A patch of protein surface that mixes charges, aromatic rings and exposed backbone poses an awkward chemical problem. A binder has to cover the greasy parts while finding a partner for each polar group it pulls away from water. The site here, on a nucleotide pyrophosphohydrolase from Betaproteobacteria, was such a patch, and the binder was a 94-residue miniprotein. All the structures and binding outcomes below were computed, and none was checked by experiment.

The target sequence: MATDELRKSWKRTEAFLLDARAHLSEAAEAISADEIAEFDGYLKHNELELALDALEAAFEKSELESWRVLELMALAAASMRLTDRQDRYDERLTKARGWKYQTVLKDA

The starting binder: PSIEEFLEAIGSKPLLTRYAEKGEEIVKEKAKEKFGGEVPPEIEMRLEEMLMYAKAGNKKAVLSNINVMIEDKSPPFAGIDFEELFKQAYKAVQ

Modelled complex:
Amino acid sequence: MATDELRKSWKRTEAFLLDARAHLSEAAEAISADEIAEFDGYLKHNELELALDALEAAFEKSELESWRVLELMALAAASMRLTDRQDRYDERLTKARGWKYQTVLKDA
Amino acid sequence: PSIEEFLEAIGSKPLLTRYAEKGEEIVKEKAKEKFGGEVPPEIEMRLEEMLMYAKAGNKKAVLSNINVMIEDKSPPFAGIDFEELFKQAYKAVQ
């Protein structure tokens, strides 16, 4: 039986992914249409890690760089307890900002 | 009303850009008051991303970038009421 904590965690992860997804421009959507279709399908079926994979690919293919997107992907990874992946996003964010930063989930 | 509700009420890209520009002005003024005439680079970078998305007409990305400033309780963001400042920006552009 899935707990309320697990369902809350899934909704939190989805919210981060949708927030990051909202940063794609119309031009980026055209370039990354296949990856976005995969993302939508994975989200619909609650395959959150695969949705993050597709979203990352969409941003890389469209060559969009955004500090907020990196933060949101790191938060989604942290929410799924993918600590190695969170660390890789944080390293990219640190390099892009020019100072050290670690993403932190706000839940206690 | 929330920042999200204000953004939903903005009906045009030029108005969204004016809102973001006014918000940047107000935030920079507050930051200069708090930090001795300088705007910390962390705050400047958040404002730059927000304005980029506003010029693109992307309300949801503008909201996301405003919310990160509201929610950040670490220096240099701590102690600045960004929600109030962006509400002031809305009033100023109506």

The binder met the target mainly through its third and fourth helices. Along helix 3, E42 and M45 lay against target W99, R46 formed a salt bridge with target E71, E49 engaged the target's S66 to R68 stretch, and Y53 rested on target H23. N58, in the connecting loop, and the residues of helix 4 faced target D19, A22, H23 and R68. Each variant was made from, and compared with, the best design so far, which I call the parent sequence.

When E42V and R46K were made together, the binder was predicted to bind far worse. Both positions sit on helix 3, where E42 had leaned on target W99 and R46 had paired with target E71. Valine is shorter than glutamate and less comfortable in a helix, while lysine keeps the positive charge but loses arginine's broad hydrogen-bonding tip. Either could have mattered, and the variant gave no reliable model of the complex to tell them apart.

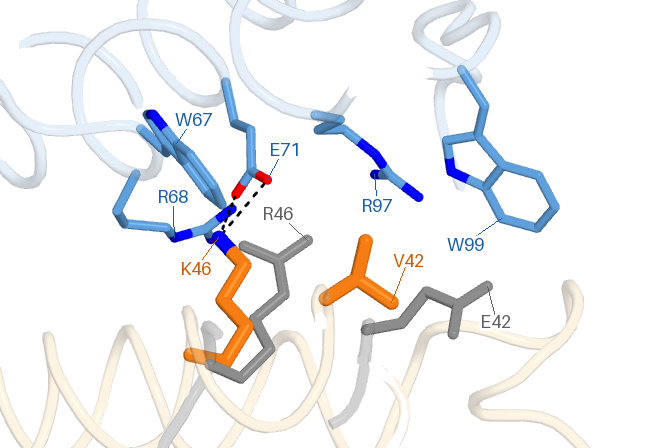
E42V and R46K near target W67, R68, E71, R97 and W99, with old side chains in gray, new ones in orange and target residues in blue. In every panel, a dashed line is a polar contact in that particular model; the description keeps to bonds found in a majority of the models.

For the R46A and E49R variant, the predicted affinity declined steeply, and no trustworthy binding mode emerged. Alanine could not maintain the salt bridge to target E71. E49, also on helix 3, had hydrogen-bonded to target S66 and to the backbone of W67 and R68. A carboxylate is a natural partner for backbone NH groups, whereas arginine is itself a donor and would bring positive charge toward target R68.

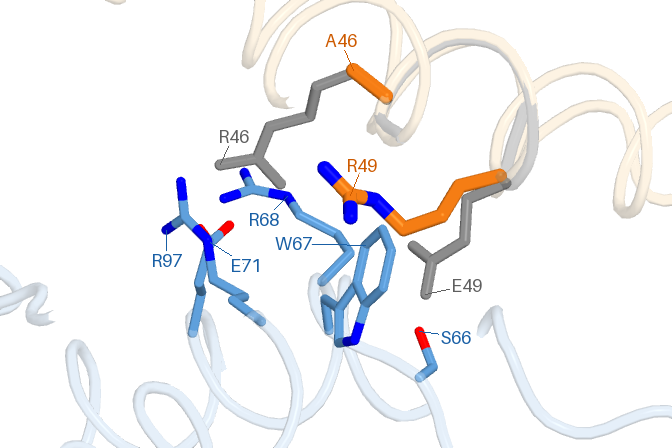
R46A and E49R, laid onto the parent's pose, with target S66, W67, R68, E71 and R97.

Modelled binding after N65F deteriorated sharply. This helix 4 asparagine had rested against target R68. Aromatic rings can stack well on arginine, but this variant could not be placed on the target with any certainty. Perhaps the space suited only a small, polar side chain.

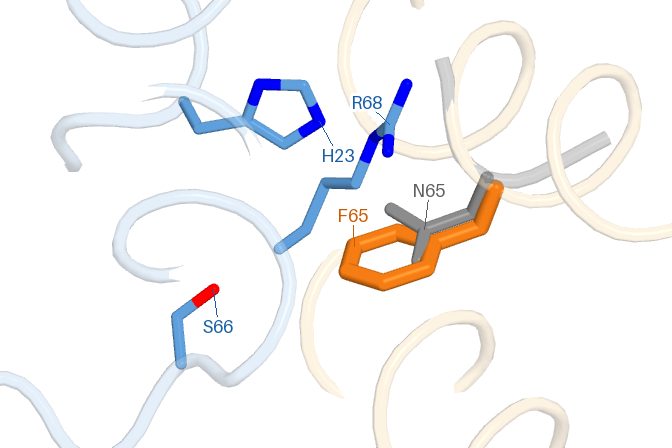
N65F beside target H23, S66 and R68.

With E49D and N65D applied, predicted binding was greatly reduced, and the docking became uncertain. Aspartate keeps the charge of E49 but has less reach toward the target backbone. At binder position 65, an acid might look like a good match for target R68, yet it also gives up asparagine's ability to donate hydrogen bonds. The two effects could not be separated.

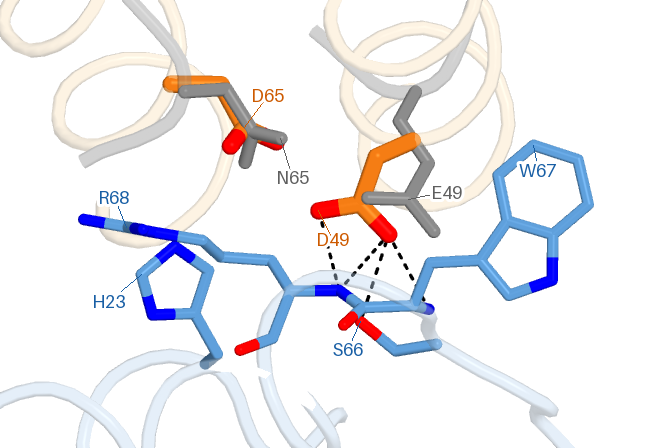
E49D and N65D with target H23, S66, W67 and R68.

The E49R and A61T pair was predicted to hurt binding badly. Arginine again replaced the acid that had gripped the target backbone, while on helix 4 a branched threonine replaced the alanine lying against target H23. Crowding of that histidine was plausible, but without a dependable structure neither mutation could be singled out.

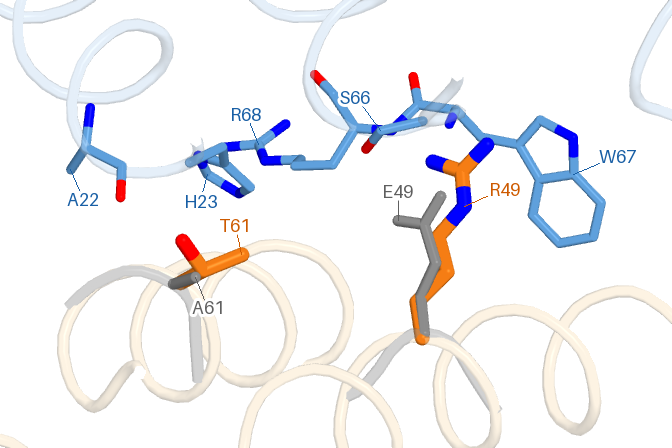
E49R and A61T, overlaid on the parent's pose, near target A22, H23, S66, W67 and R68.

When E49L was made alone, the binder was expected to bind far worse. The model no longer settled on a clear complex. Leucine could in principle still lie against target S66 and W67, but it cannot form hydrogen bonds through its side chain. This suggested that the carboxylate was the valuable part of E49, since covering polar backbone without satisfying it is costly.

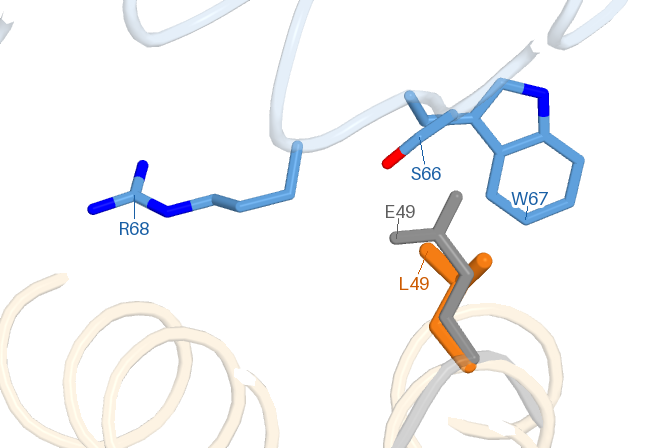
E49L, superimposed on the parent's pose, with target S66, W67 and R68.

For the N65Y variant, the computed affinity declined. The drop was less severe than with phenylalanine, although the binder's placement was again unreliable. Tyrosine's hydroxyl may have made up for some lost polarity, but both results pointed to a large ring being a poor substitute for asparagine beside target R68.

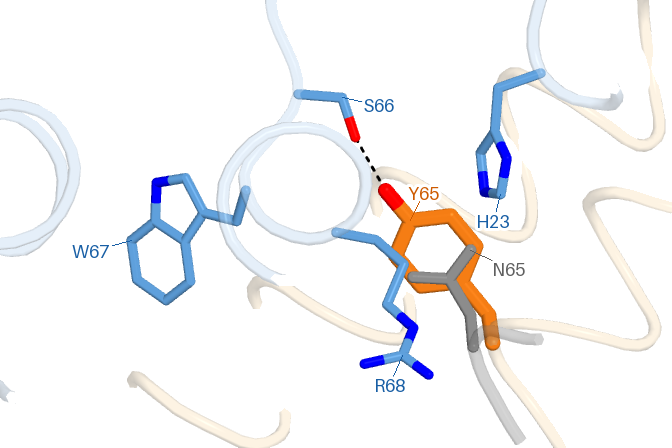
N65Y next to target H23, S66, W67 and R68.

Predicted binding after N58V and V68Q deteriorated severely, leaving no credible arrangement of the two proteins. The binder's loop residue N58 had hydrogen-bonded to the backbone of target A22, which a valine side chain cannot do. On helix 4, binder V68 had touched target R68, and glutamine put a longer, polar group there. The lost hydrogen bond was a reasonable suspect, though it was not tested alone.

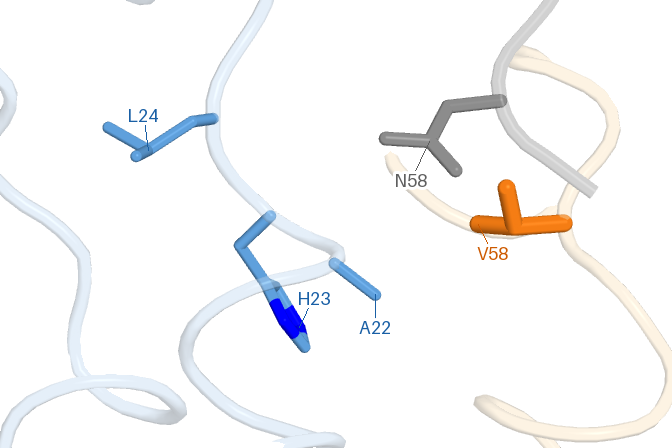
N58V, laid onto the parent's pose, near target A22, H23 and L24.

With A56Q applied, binding was predicted to be enhanced. The alanine, on helix 3, had made no consistent contact with the target, and the longer glutamine just grazed target S25. An amide suits a serine in a loop, but so faint a contact does not fully explain the gain. A56Q became part of the parent sequence.

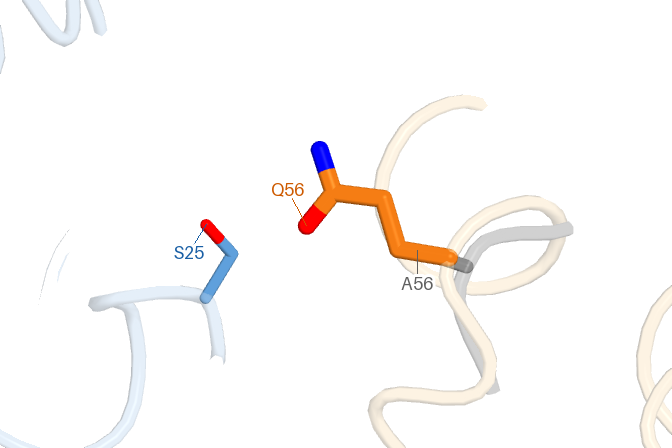
A56Q and target S25.

The Y53F and S64Y combination hurt predicted binding heavily. On helix 3, Y53 had lain against target H23 and hydrogen-bonded to target S66, and phenylalanine lacks the hydroxyl for that bond. On helix 4, S64 had hydrogen-bonded to target D19 and R68, and tyrosine put a much bulkier group between them. No convincing complex was found.

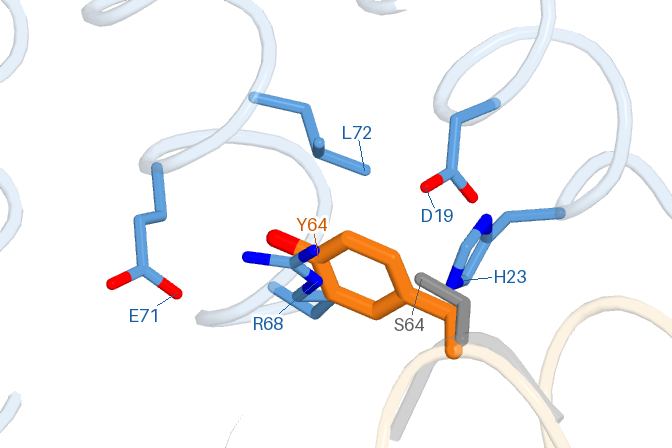
S64Y, overlaid on the parent's pose, with target D19, H23, R68, E71 and L72.

When S64Y was made by itself, the binder was again predicted to bind far worse, with no well-defined position on the target. This mutation was therefore enough to produce a loss like the previous one. In this parent, the ring presumably could not be accommodated well enough to repay the serine's hydrogen bonds.

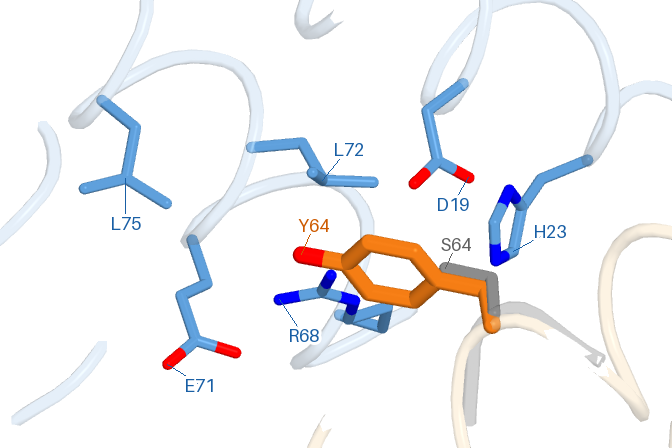
S64Y, superimposed on the parent's pose, among target D19, H23, R68, E71, L72 and L75.

For the Y53F and V68A variant, the predicted affinity improved. F53 lost the hydrogen bond to target S66 but lay against both that serine and H23, so the hydroxyl appeared dispensable. Binder A68 still touched target R68, as the valine had. Alanine favors helices and may have left the arginine more room, but the contacts did not show which mutation was responsible. Both joined A56Q in the parent sequence.

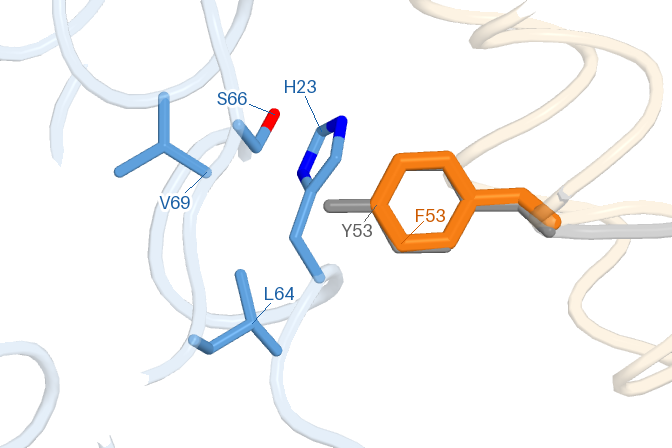
Y53F with target H23, L64, S66 and V69.

Computed binding after K28E and S64Y deteriorated drastically, and the complex could not be modelled reliably. K28, on the binder's helix 2, had no lasting contact with the target. S64 by now held target D19 and R68 as before and also bonded to R68 through its own backbone, making its replacement the likelier cause.

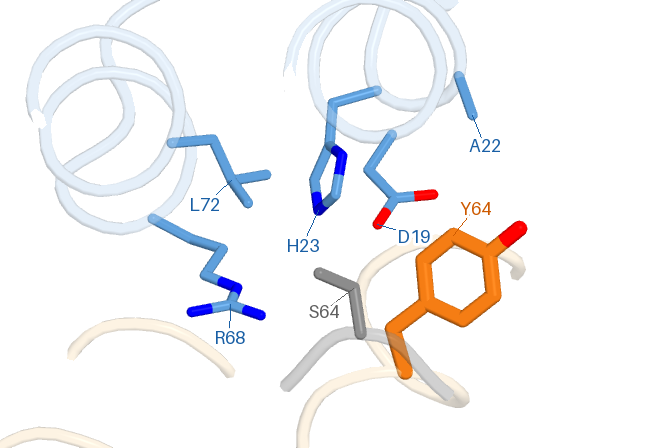
S64Y near target D19, A22, H23, R68 and L72.

With only S64Y applied to this parent, predicted binding was again much reduced and the binding mode remained unresolved. K28E had not been needed for the loss. Nor had the smaller alanine at binder position 68 been enough to let tyrosine replace the serine's polar contacts.

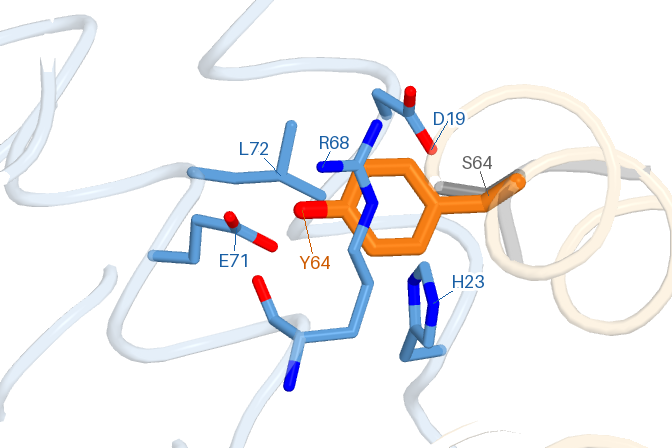
S64Y, laid onto the parent's pose, with target D19, H23, R68, E71 and L72.

The R46S change was predicted to hurt binding. In this parent, R46 had a mixed role, forming its salt bridge with target E71 while sitting close to the like charge of target R68. Serine removed both interactions and only brushed target W67. Here the salt bridge seemed to be worth more than relief from the repulsion.

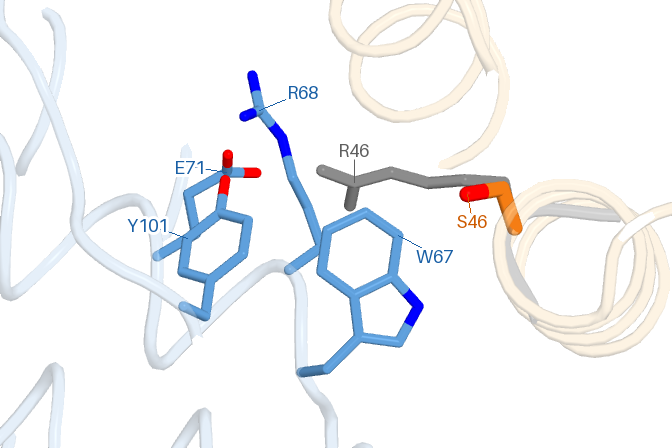
R46S near target W67, R68, E71 and Y101.

When E49D and K60E were made together, the binder was expected to bind far worse. D49 kept the glutamate's contacts with target S66, W67 and R68, and E60 on helix 4 lay against target A22 as the lysine had. However, the binder shifted on the target. The shorter acid may have pulled it out of place, or the reversed charge may have been unwelcome near target D19, but the retained contacts alone did not account for the loss.

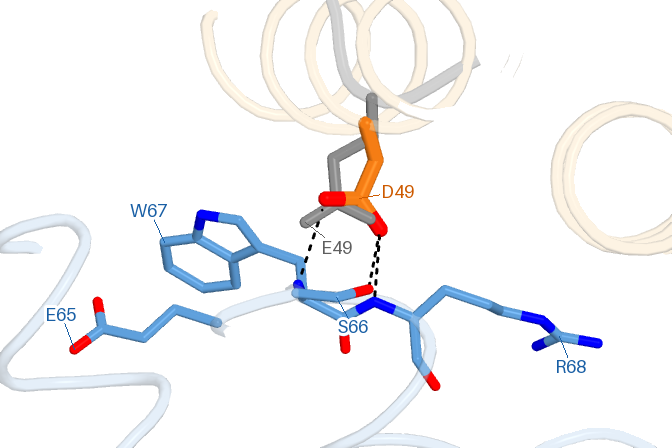
E49D with target E65, S66, W67 and R68.

For the R46S and S64Y variant, the predicted affinity improved, although each mutation alone had lowered it in this same parent. S46 only skimmed target W67 and R68. Y64 gave up the serine's hydrogen bonds and instead nestled against target D19, H23, R68 and L72. Elsewhere, the backbone of binder M45 gained a hydrogen bond to target W67, F53 reached target L64, and Q56 hydrogen-bonded to target S25, while binder N65 and A68 stopped packing against target R68.

Both mutated positions bordered target R68, which suggests an explanation. Removing the long, positive R46 may have let that arginine, or the binder as a whole, settle into a position with room for the tyrosine. The mechanism is an inference, but the predicted gain required both mutations, and both were kept.

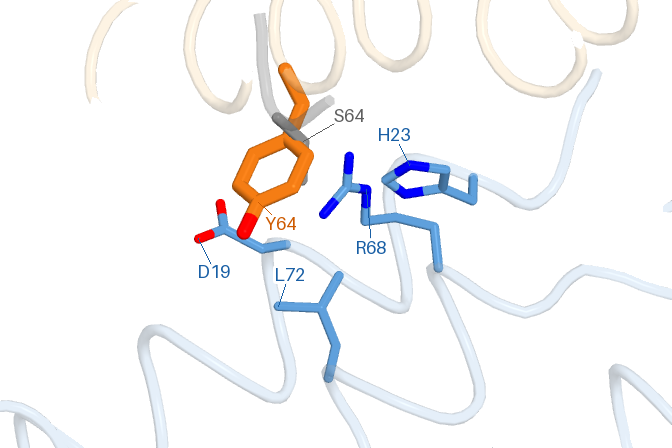
S64Y among target D19, H23, R68 and L72.

That variant was the best design overall. It carried R46S, Y53F, A56Q, S64Y and V68A, and was predicted to bind far better than the starting binder, through an interface modelled with confidence.

Its sequence: PSIEEFLEAIGSKPLLTRYAEKGEEIVKEKAKEKFGGEVPPEIEMSLEEMLMFAKQGNKKAVLYNINAMIEDKSPPFAGIDFEELFKQAYKAVQ

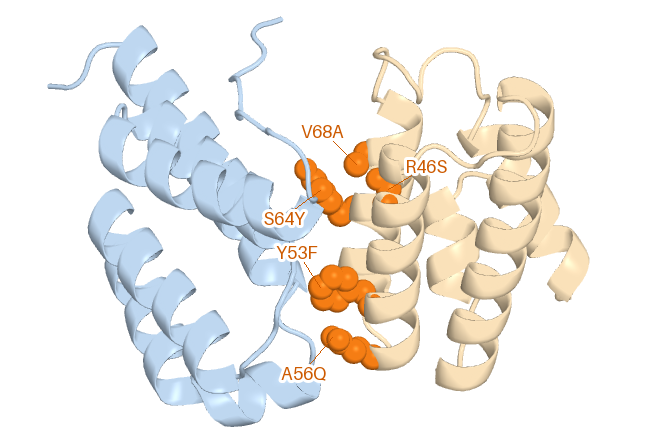
The whole final complex, with the target in pale blue, the binder in pale orange and the side chains that differ from the start as orange spheres.

For this target, the predictions favor a polar anchor surrounded by well-fitted packing. The anchor is a glutamate at binder position 49, bonded to target S66 and the backbone at R68, and every variant that replaced it fared much worse. On one side, binder P41, E42 and M45 cover target W99, with the methionine also reaching W67 and R97. On the other, a phenyl ring at 53 and alanine at 61 rest on target H23, while the amides of Q56 and N58 meet target S25 and the backbone of A22. Position 65 is best left as asparagine, which in the final model hydrogen-bonds to target H23 and R68, and alanine serves at 68.

The predictions argue against a greasy or positive residue at binder position 49 and against aromatic rings at 65. They also favor choosing positions 46 and 64 as a pair. Arginine at 46 with serine at 64 was workable, and serine at 46 with tyrosine at 64 was better, but making just one of those two mutations lowered predicted binding.